Engineer: The target is a bacterial transposase, possibly just one domain of it: MKHVVDKMLDKHQKLVHSEGVKILSHTQREIDEWVQHTVTIEGCDAPFKFRRTKKYRSLQGHKVNMTYYPETETVAGFDFEVMKVVRIKRF

The starting binder is a nanobody, numbered sequentially along its chain: DVQLVESGGGSVQAGGSLRLSCAASGKLPDTYVMGWFRQAPGKEREGVAAGRRSSGRTYYADSVKGRFTVSLDNAENTVYLQMNSLKPEDTALYYCAAFDILLLGGILSSEHDYWGQGTQVTVSS

Structure prediction before any mutation:
Amino acid sequence: MKHVVDKMLDKHQKLVHSEGVKILSHTQREIDEWVQHTVTIEGCDAPFKFRRTKKYRSLQGHKVNMTYYPETETVAGFDFEVMKVVRIKRF
Amino acid sequence: DVQLVESGGGSVQAGGSLRLSCAASGKLPDTYVMGWFRQAPGKEREGVAAGRRSSGRTYYADSVKGRFTVSLDNAENTVYLQMNSLKPEDTALYYCAAFDILLLGGILSSEHDYWGQGTQVTVSS
Repeated sequence: MKHVVDKMLDKHQKLVHSEGVKILSHTQREIDEWVQHTVTIEGCDAPFKFRRTKKYRSLQGHKVNMTYYPETETVAGFDFEVMKVVRIKRF
Repeated sequence: DVQLVESGGGSVQAGGSLRLSCAASGKLPDTYVMGWFRQAPGKEREGVAAGRRSSGRTYYADSVKGRFTVSLDNAENTVYLQMNSLKPEDTALYYCAAFDILLLGGILSSEHDYWGQGTQVTVSS
């Protein structure tokens, strides 16, 4: 069975690396045993999403380095682009 | 405690035009999407057109592309739907909605979604 990363690459998705990007907003919402983290950055309309087991200090106003790929979420018949974050760290 | 109020529905012959308006009574953050949904008798509610408040980016159902135009007036917290070249299959109850893009994909987002009462659009052949 292919590893999850290999499956993403087989779908012609490419990981994007961004350094020193400023976080404009950071929302954290508990869902079952996970916390859904959603951030927005300057110059990008799509939200950046990742999951952790805990809430963390807000990244709003801070710069980060991120690795992510685009994905489509369909909500009520509309296709919205989101960014799935694989790795995020303070700059 | 945001309320959405639709207007502009009515009856028109096929090929005609109507313009729907929806005003929000209250402040909506820039992260919200405002848009239009419709429900015909015996069918499930479907998305028609929507606009992002932060960027103005628009989204359309395939069935209305090229015929309908959504536009936003953020100063008035108002979204419009210009419907041209109307067809009988466009007959439905049209709802205005506002929802937070940061909460996309969550069932609990219904706590942050706002819906209007609907306005009837009827297109006769």

What is the site like?

Analyst: It is mostly strands. The target's V75, F78 and F80, with A76 in a loop, form a hydrophobic patch that meets the binder's framework and CDRs. CDR2 also meets the target's acidic D45, while CDR3 reaches R29, T38 and K49. All structures and binding effects here, however believable, are computed rather than measured.

Engineer: The first candidate combines P29S in CDR1 with L103Y and L104F in CDR3. What do they replace?

Analyst: The binder's P29 has no lasting contact. L103 rests on the target's R29, and L104 lies against V75 and F80 with a backbone hydrogen bond to K49. The candidate is a better predicted binder and becomes the working design. Y103 packs against the target's T27, F104 keeps the leucine's contacts, and both form backbone hydrogen bonds with R29. The binder's S29 stays free, and I101 loses F80. The aromatics may seat CDR3 better, but no mutation is isolated.

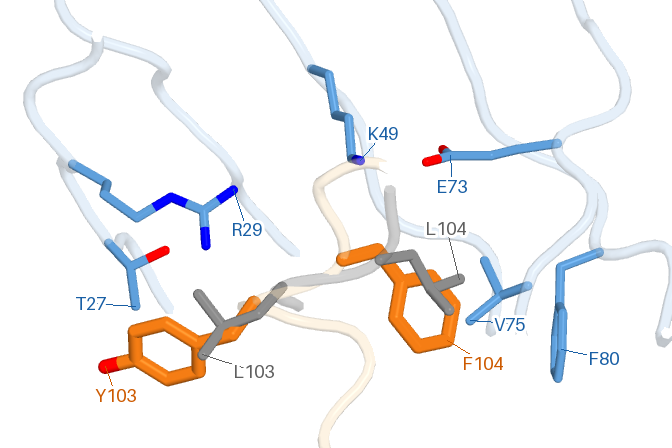
L103Y and L104F near the target's T27, R29, K49, V75 and F80, with old side chains gray, new ones orange and target residues blue. Only one of the repeated predictions is pictured each time, with dashes for its possible hydrogen bonds; only those that persist from model to model count as bonds in the text.

Engineer: What about F99N in CDR3?

Analyst: F99 lies against the target's F80. Asparagine makes a poorer predicted binder, with no reliable pose. A small polar amide probably cannot replace a ring on this hydrophobic patch.

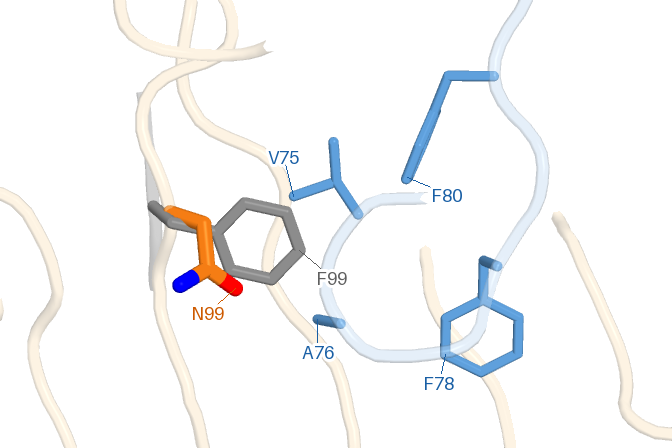
F99N with the target's V75, A76, F78 and F80.

Engineer: And L102I with Y103A?

Analyst: L102 packs against the target's S25 and T27, and Y103 against T27, with its backbone bond to R29. The pair gives a poorer predicted binder. I102 contacts T27 and T38, A103 only grazes R29, and F104 loses its bond to R29. Removing the ring may loosen the loop, though isoleucine could also contribute.

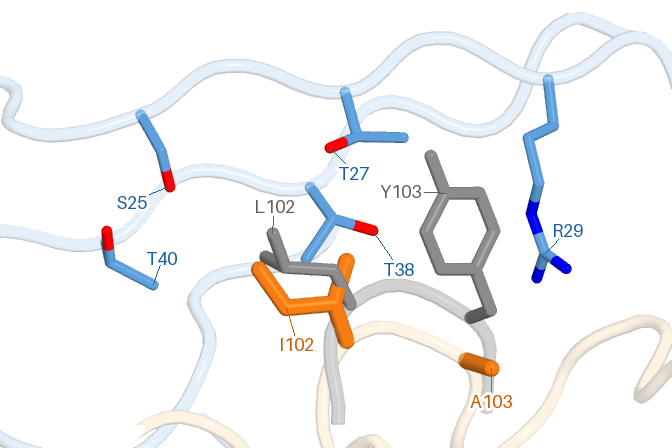
L102I and Y103A with the target's S25, T27, R29, T38 and T40.

Engineer: How does F99L fare with G106S, also in CDR3?

Analyst: F99 sits on the target's F80, while G106 just brushes E73. This is a poorer predicted binder, and its placement is uncertain. Losing the ring is a plausible cause, but serine might also alter the loop.

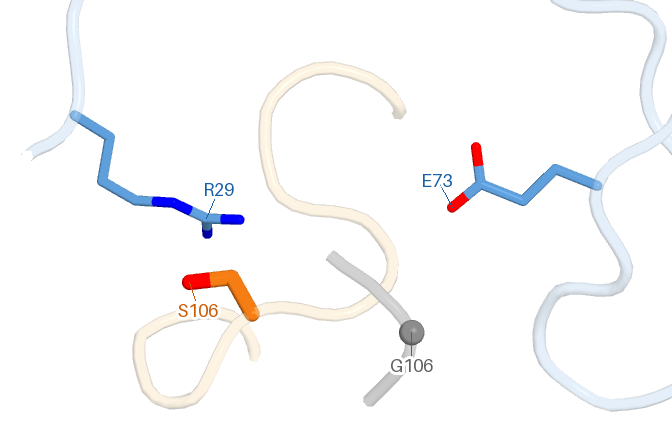
G106S near the target's R29 and E73, with the variant laid onto the earlier design's pose.

Engineer: What do A50P and R57K do in CDR2?

Analyst: A50 packs against the target's F78, and R57 lightly touches D45 and E81. The result is a far poorer predicted binder, without a dependable pose. Lysine keeps the charge, whereas proline removes a backbone hydrogen-bond donor and may distort the strand, but their effects cannot be separated.

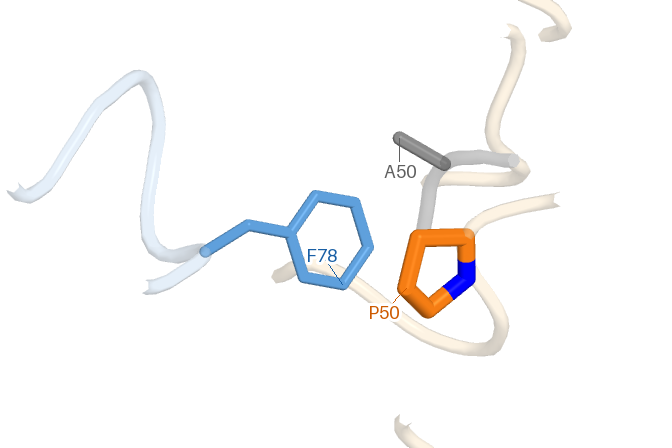
A50P with the target's F78.

Engineer: Take R52L, also in CDR2.

Analyst: R52 packs against the target's D45, forms a salt bridge with it and hydrogen-bonds to its backbone. Leucine yields a better predicted binder, which is now the working design. L52 keeps the packing, and the binder's R57 takes over the salt bridge. That division of labor may suit D45 better.

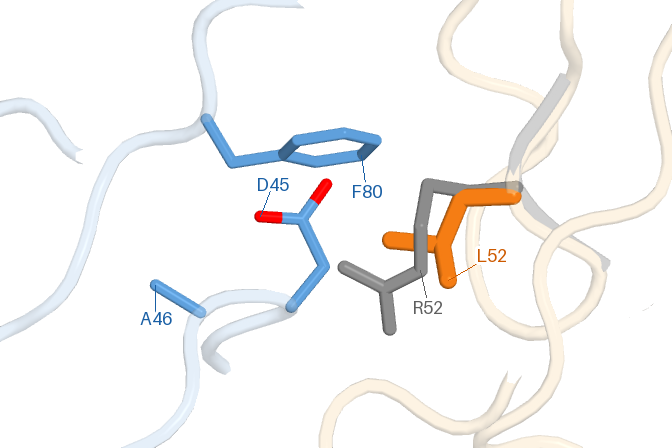
R52L with the target's D45, A46 and F80.

Engineer: And next door, R53I?

Analyst: R53 makes no persistent contact with the target. With isoleucine the design is a far poorer predicted binder and has no trustworthy pose. The contacts do not explain this; an effect on CDR2's shape is only a guess.

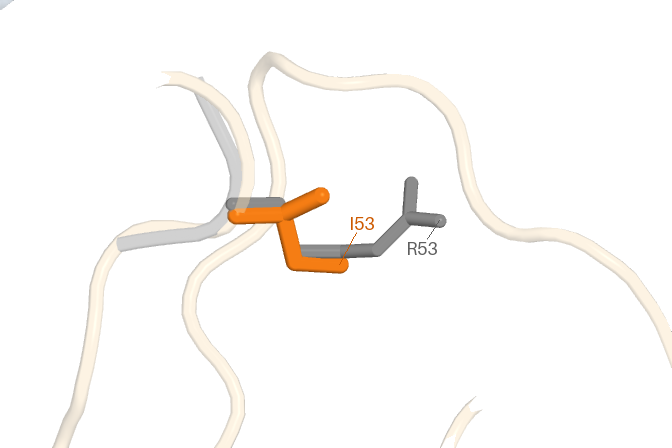
R53I, with no target residue close enough to be drawn.

Engineer: What happens with F99S and S109Q in CDR3?

Analyst: F99 now rests on the target's A76 and F80, and S109 grazes R29. Together they make a far poorer predicted binder that cannot be placed reliably. Serine would likely leave the hydrophobic patch poorly covered, though glutamine's share is unknown.

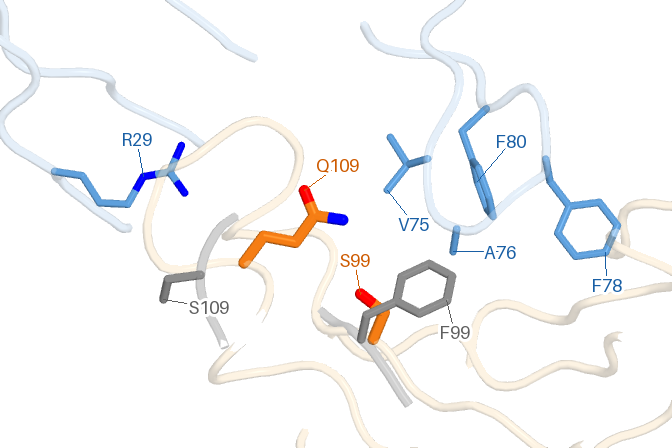
F99S and S109Q with the target's R29, V75, A76, F78 and F80.

Engineer: How about R57Q with L102F?

Analyst: R57 holds the salt bridge to the target's D45. L102 packs against S25, T27 and T38, with backbone hydrogen bonds to both threonines. This candidate is a far poorer predicted binder, with no clear pose. Glutamine removes the charge and phenylalanine may crowd the strands; either could be responsible.

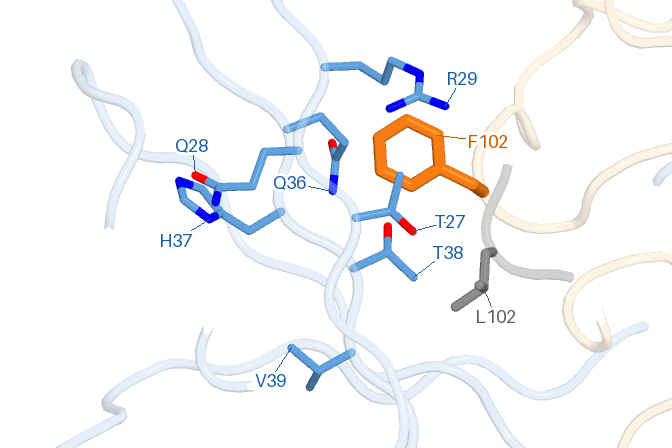
L102F among target residues including T27, R29 and T38.

Engineer: And R57N alone?

Analyst: It replaces the partner of the target's D45. A far poorer predicted binder results, again without a credible pose. Asparagine is short and neutral, which suggests that arginine's reach and charge matter here.

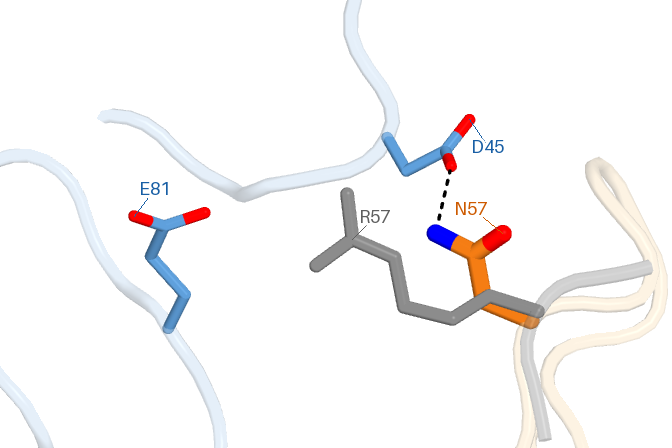
R57N with the target's D45 and E81.

Engineer: What does S109T do?

Analyst: S109 makes only glancing contact with the target's R29. Threonine gives about as good a predicted binder, so the working design stays. T109 has no regular contact, suggesting that the glancing one adds little.

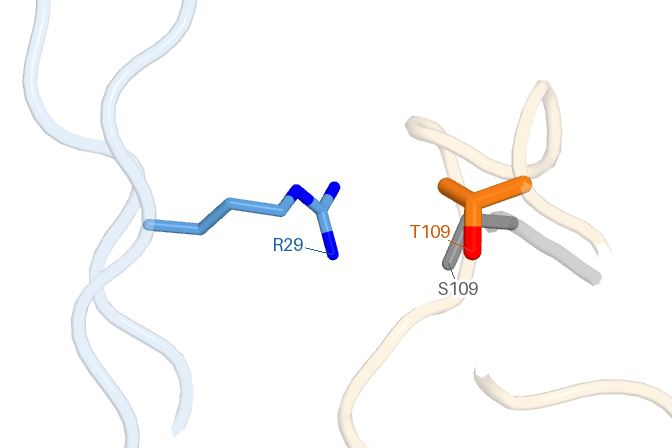
S109T with the target's R29.

Engineer: Back in CDR2, what about S54G?

Analyst: S54 just reaches the target's D45. Glycine leaves a poorer predicted binder. The faint contact disappears, which hardly explains the result; added loop flexibility might.

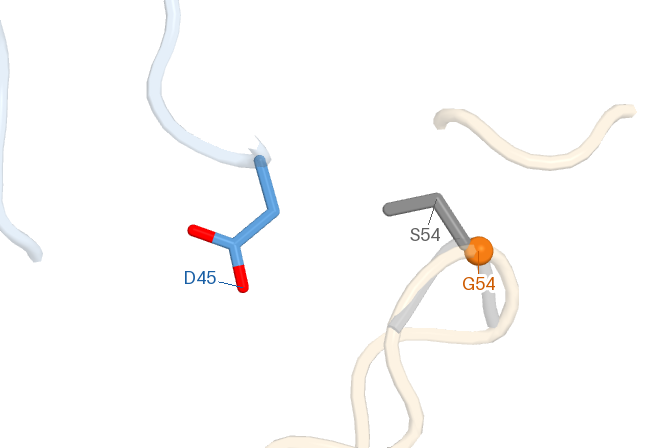
S54G with the target's D45.

Engineer: What does F99L do by itself?

Analyst: It replaces the ring lying on the target's A76 and F80. The outcome is a far poorer predicted binder. L99 loses F80 and scarcely reaches A76, although the binder's R57 gains packing against D45. Hydrophobicity alone seems insufficient: the position apparently needs the ring's size and shape.

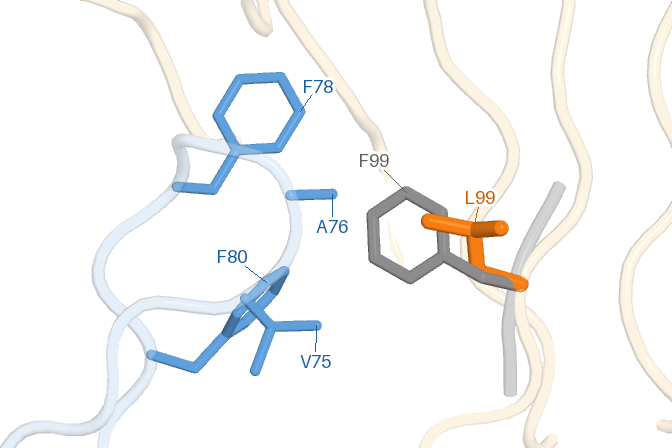
F99L with the target's V75, A76, F78 and F80.

Engineer: And Y59V in CDR2, together with S109T?

Analyst: Y59 lies against the target's F78 and F80, and S109 brushes R29. This one is a poorer predicted binder. V59 still meets both rings, while T109 has no lasting contact. Since S109T alone changes little, valine is the likely cause, perhaps because it covers less surface.

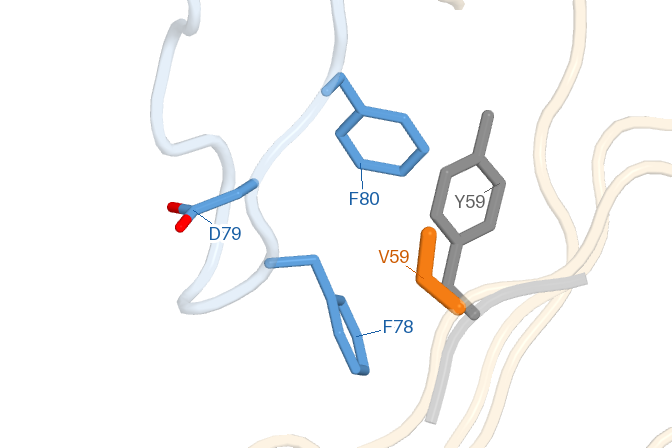
Y59V with the target's F78, D79 and F80.

Engineer: How do S55Q in CDR2 and S109A turn out?

Analyst: S55 packs against the target's D45 and hydrogen-bonds to it, while S109 skims R29. The combination is a far poorer predicted binder, with its pose unresolved. Glutamine may be too long to reproduce serine's close bond, though alanine is not tested separately.

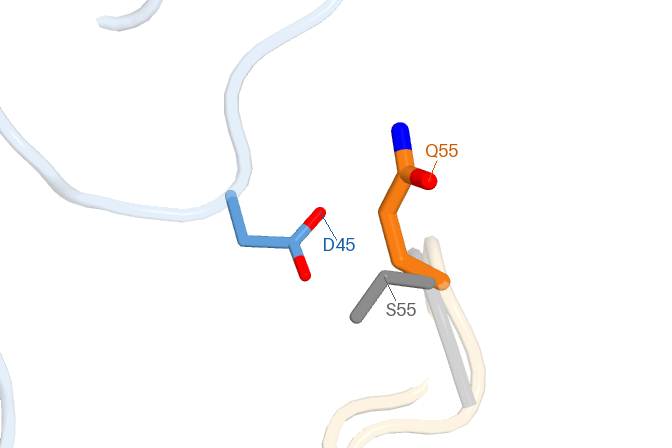
S55Q with the target's D45.

Engineer: What about S55R, L102N and Y103N together?

Analyst: S55 bonds to the target's D45, L102 lies along S25, T27 and T38, and Y103 rests on T27. They give a far poorer predicted binder with no convincing pose. Arginine may not fit despite its complementary charge, and the asparagines remove nonpolar surface from CDR3. The blame cannot be divided.

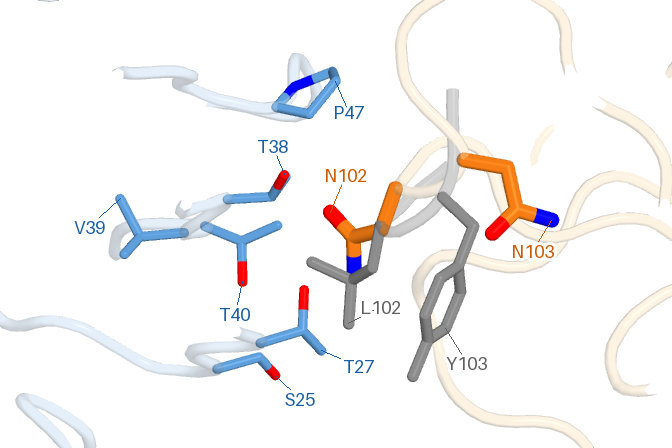
L102N and Y103N near the target's S25, T27 and T38, with the variant laid onto the earlier design's pose.

Engineer: And D100S with G106P in CDR3?

Analyst: Neither D100 nor G106 has a steady contact in the working design. The pair makes a better predicted binder and is carried forward. S100 remains free, P106 grazes the target's T74 and A76, and F104 gains packing against V82. Proline may stiffen the loop, or losing the negative charge may help; neither is tested alone.

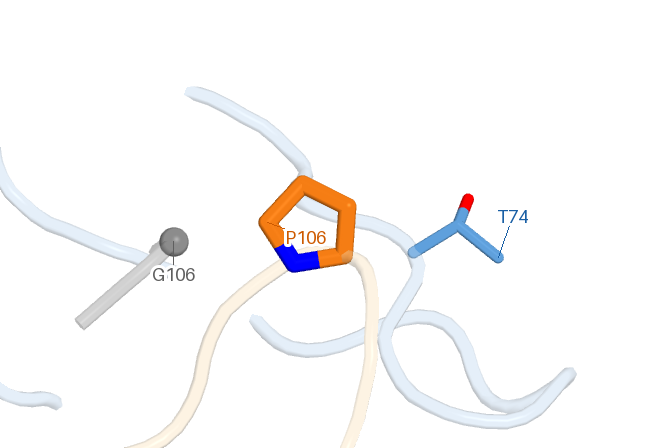
G106P near the target's T74, with the old binder laid onto the new pose.

Engineer: Which design is best overall?

Analyst: That one, carrying P29S, R52L, D100S, L103Y, L104F and G106P: DVQLVESGGGSVQAGGSLRLSCAASGKLSDTYVMGWFRQAPGKEREGVAAGLRSSGRTYYADSVKGRFTVSLDNAENTVYLQMNSLKPEDTALYYCAAFSILYFGPILSSEHDYWGQGTQVTVSS

It is a far better predicted binder than the start, though confidence in its modelled interface is only moderate.

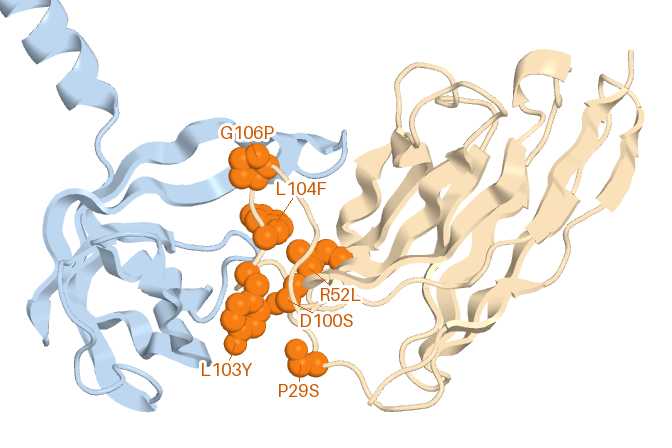
The whole final complex, with the target pale blue, the binder pale orange and side chains that differ from the start as orange spheres.

Engineer: So what does this target want from a binder?

Analyst: The predictions favor broad, largely aromatic cover for the target's V75, A76, F78, F80 and V82. The binder's F99 has the clearest support, with Y59 and F104 alongside and V33, F37, A50 and L108 adding packing. At the target's D45, they favor a long, positive R57, a small hydrogen-bonding S55 and a nonpolar L52. Along the target's S25, T27 and R29, they favor L102 and Y103, combining side-chain packing with backbone hydrogen bonds. The preferences at binder positions 55 and 102 to 104 are less certain, since they come from combined mutations.

They disfavor smaller or polar residues at binder position 99, neutral ones at 57, and probably valine at 59, proline at 50 and long side chains at 55. They also favor keeping R53 and S54, which suggests that residues with little or no target contact can still matter.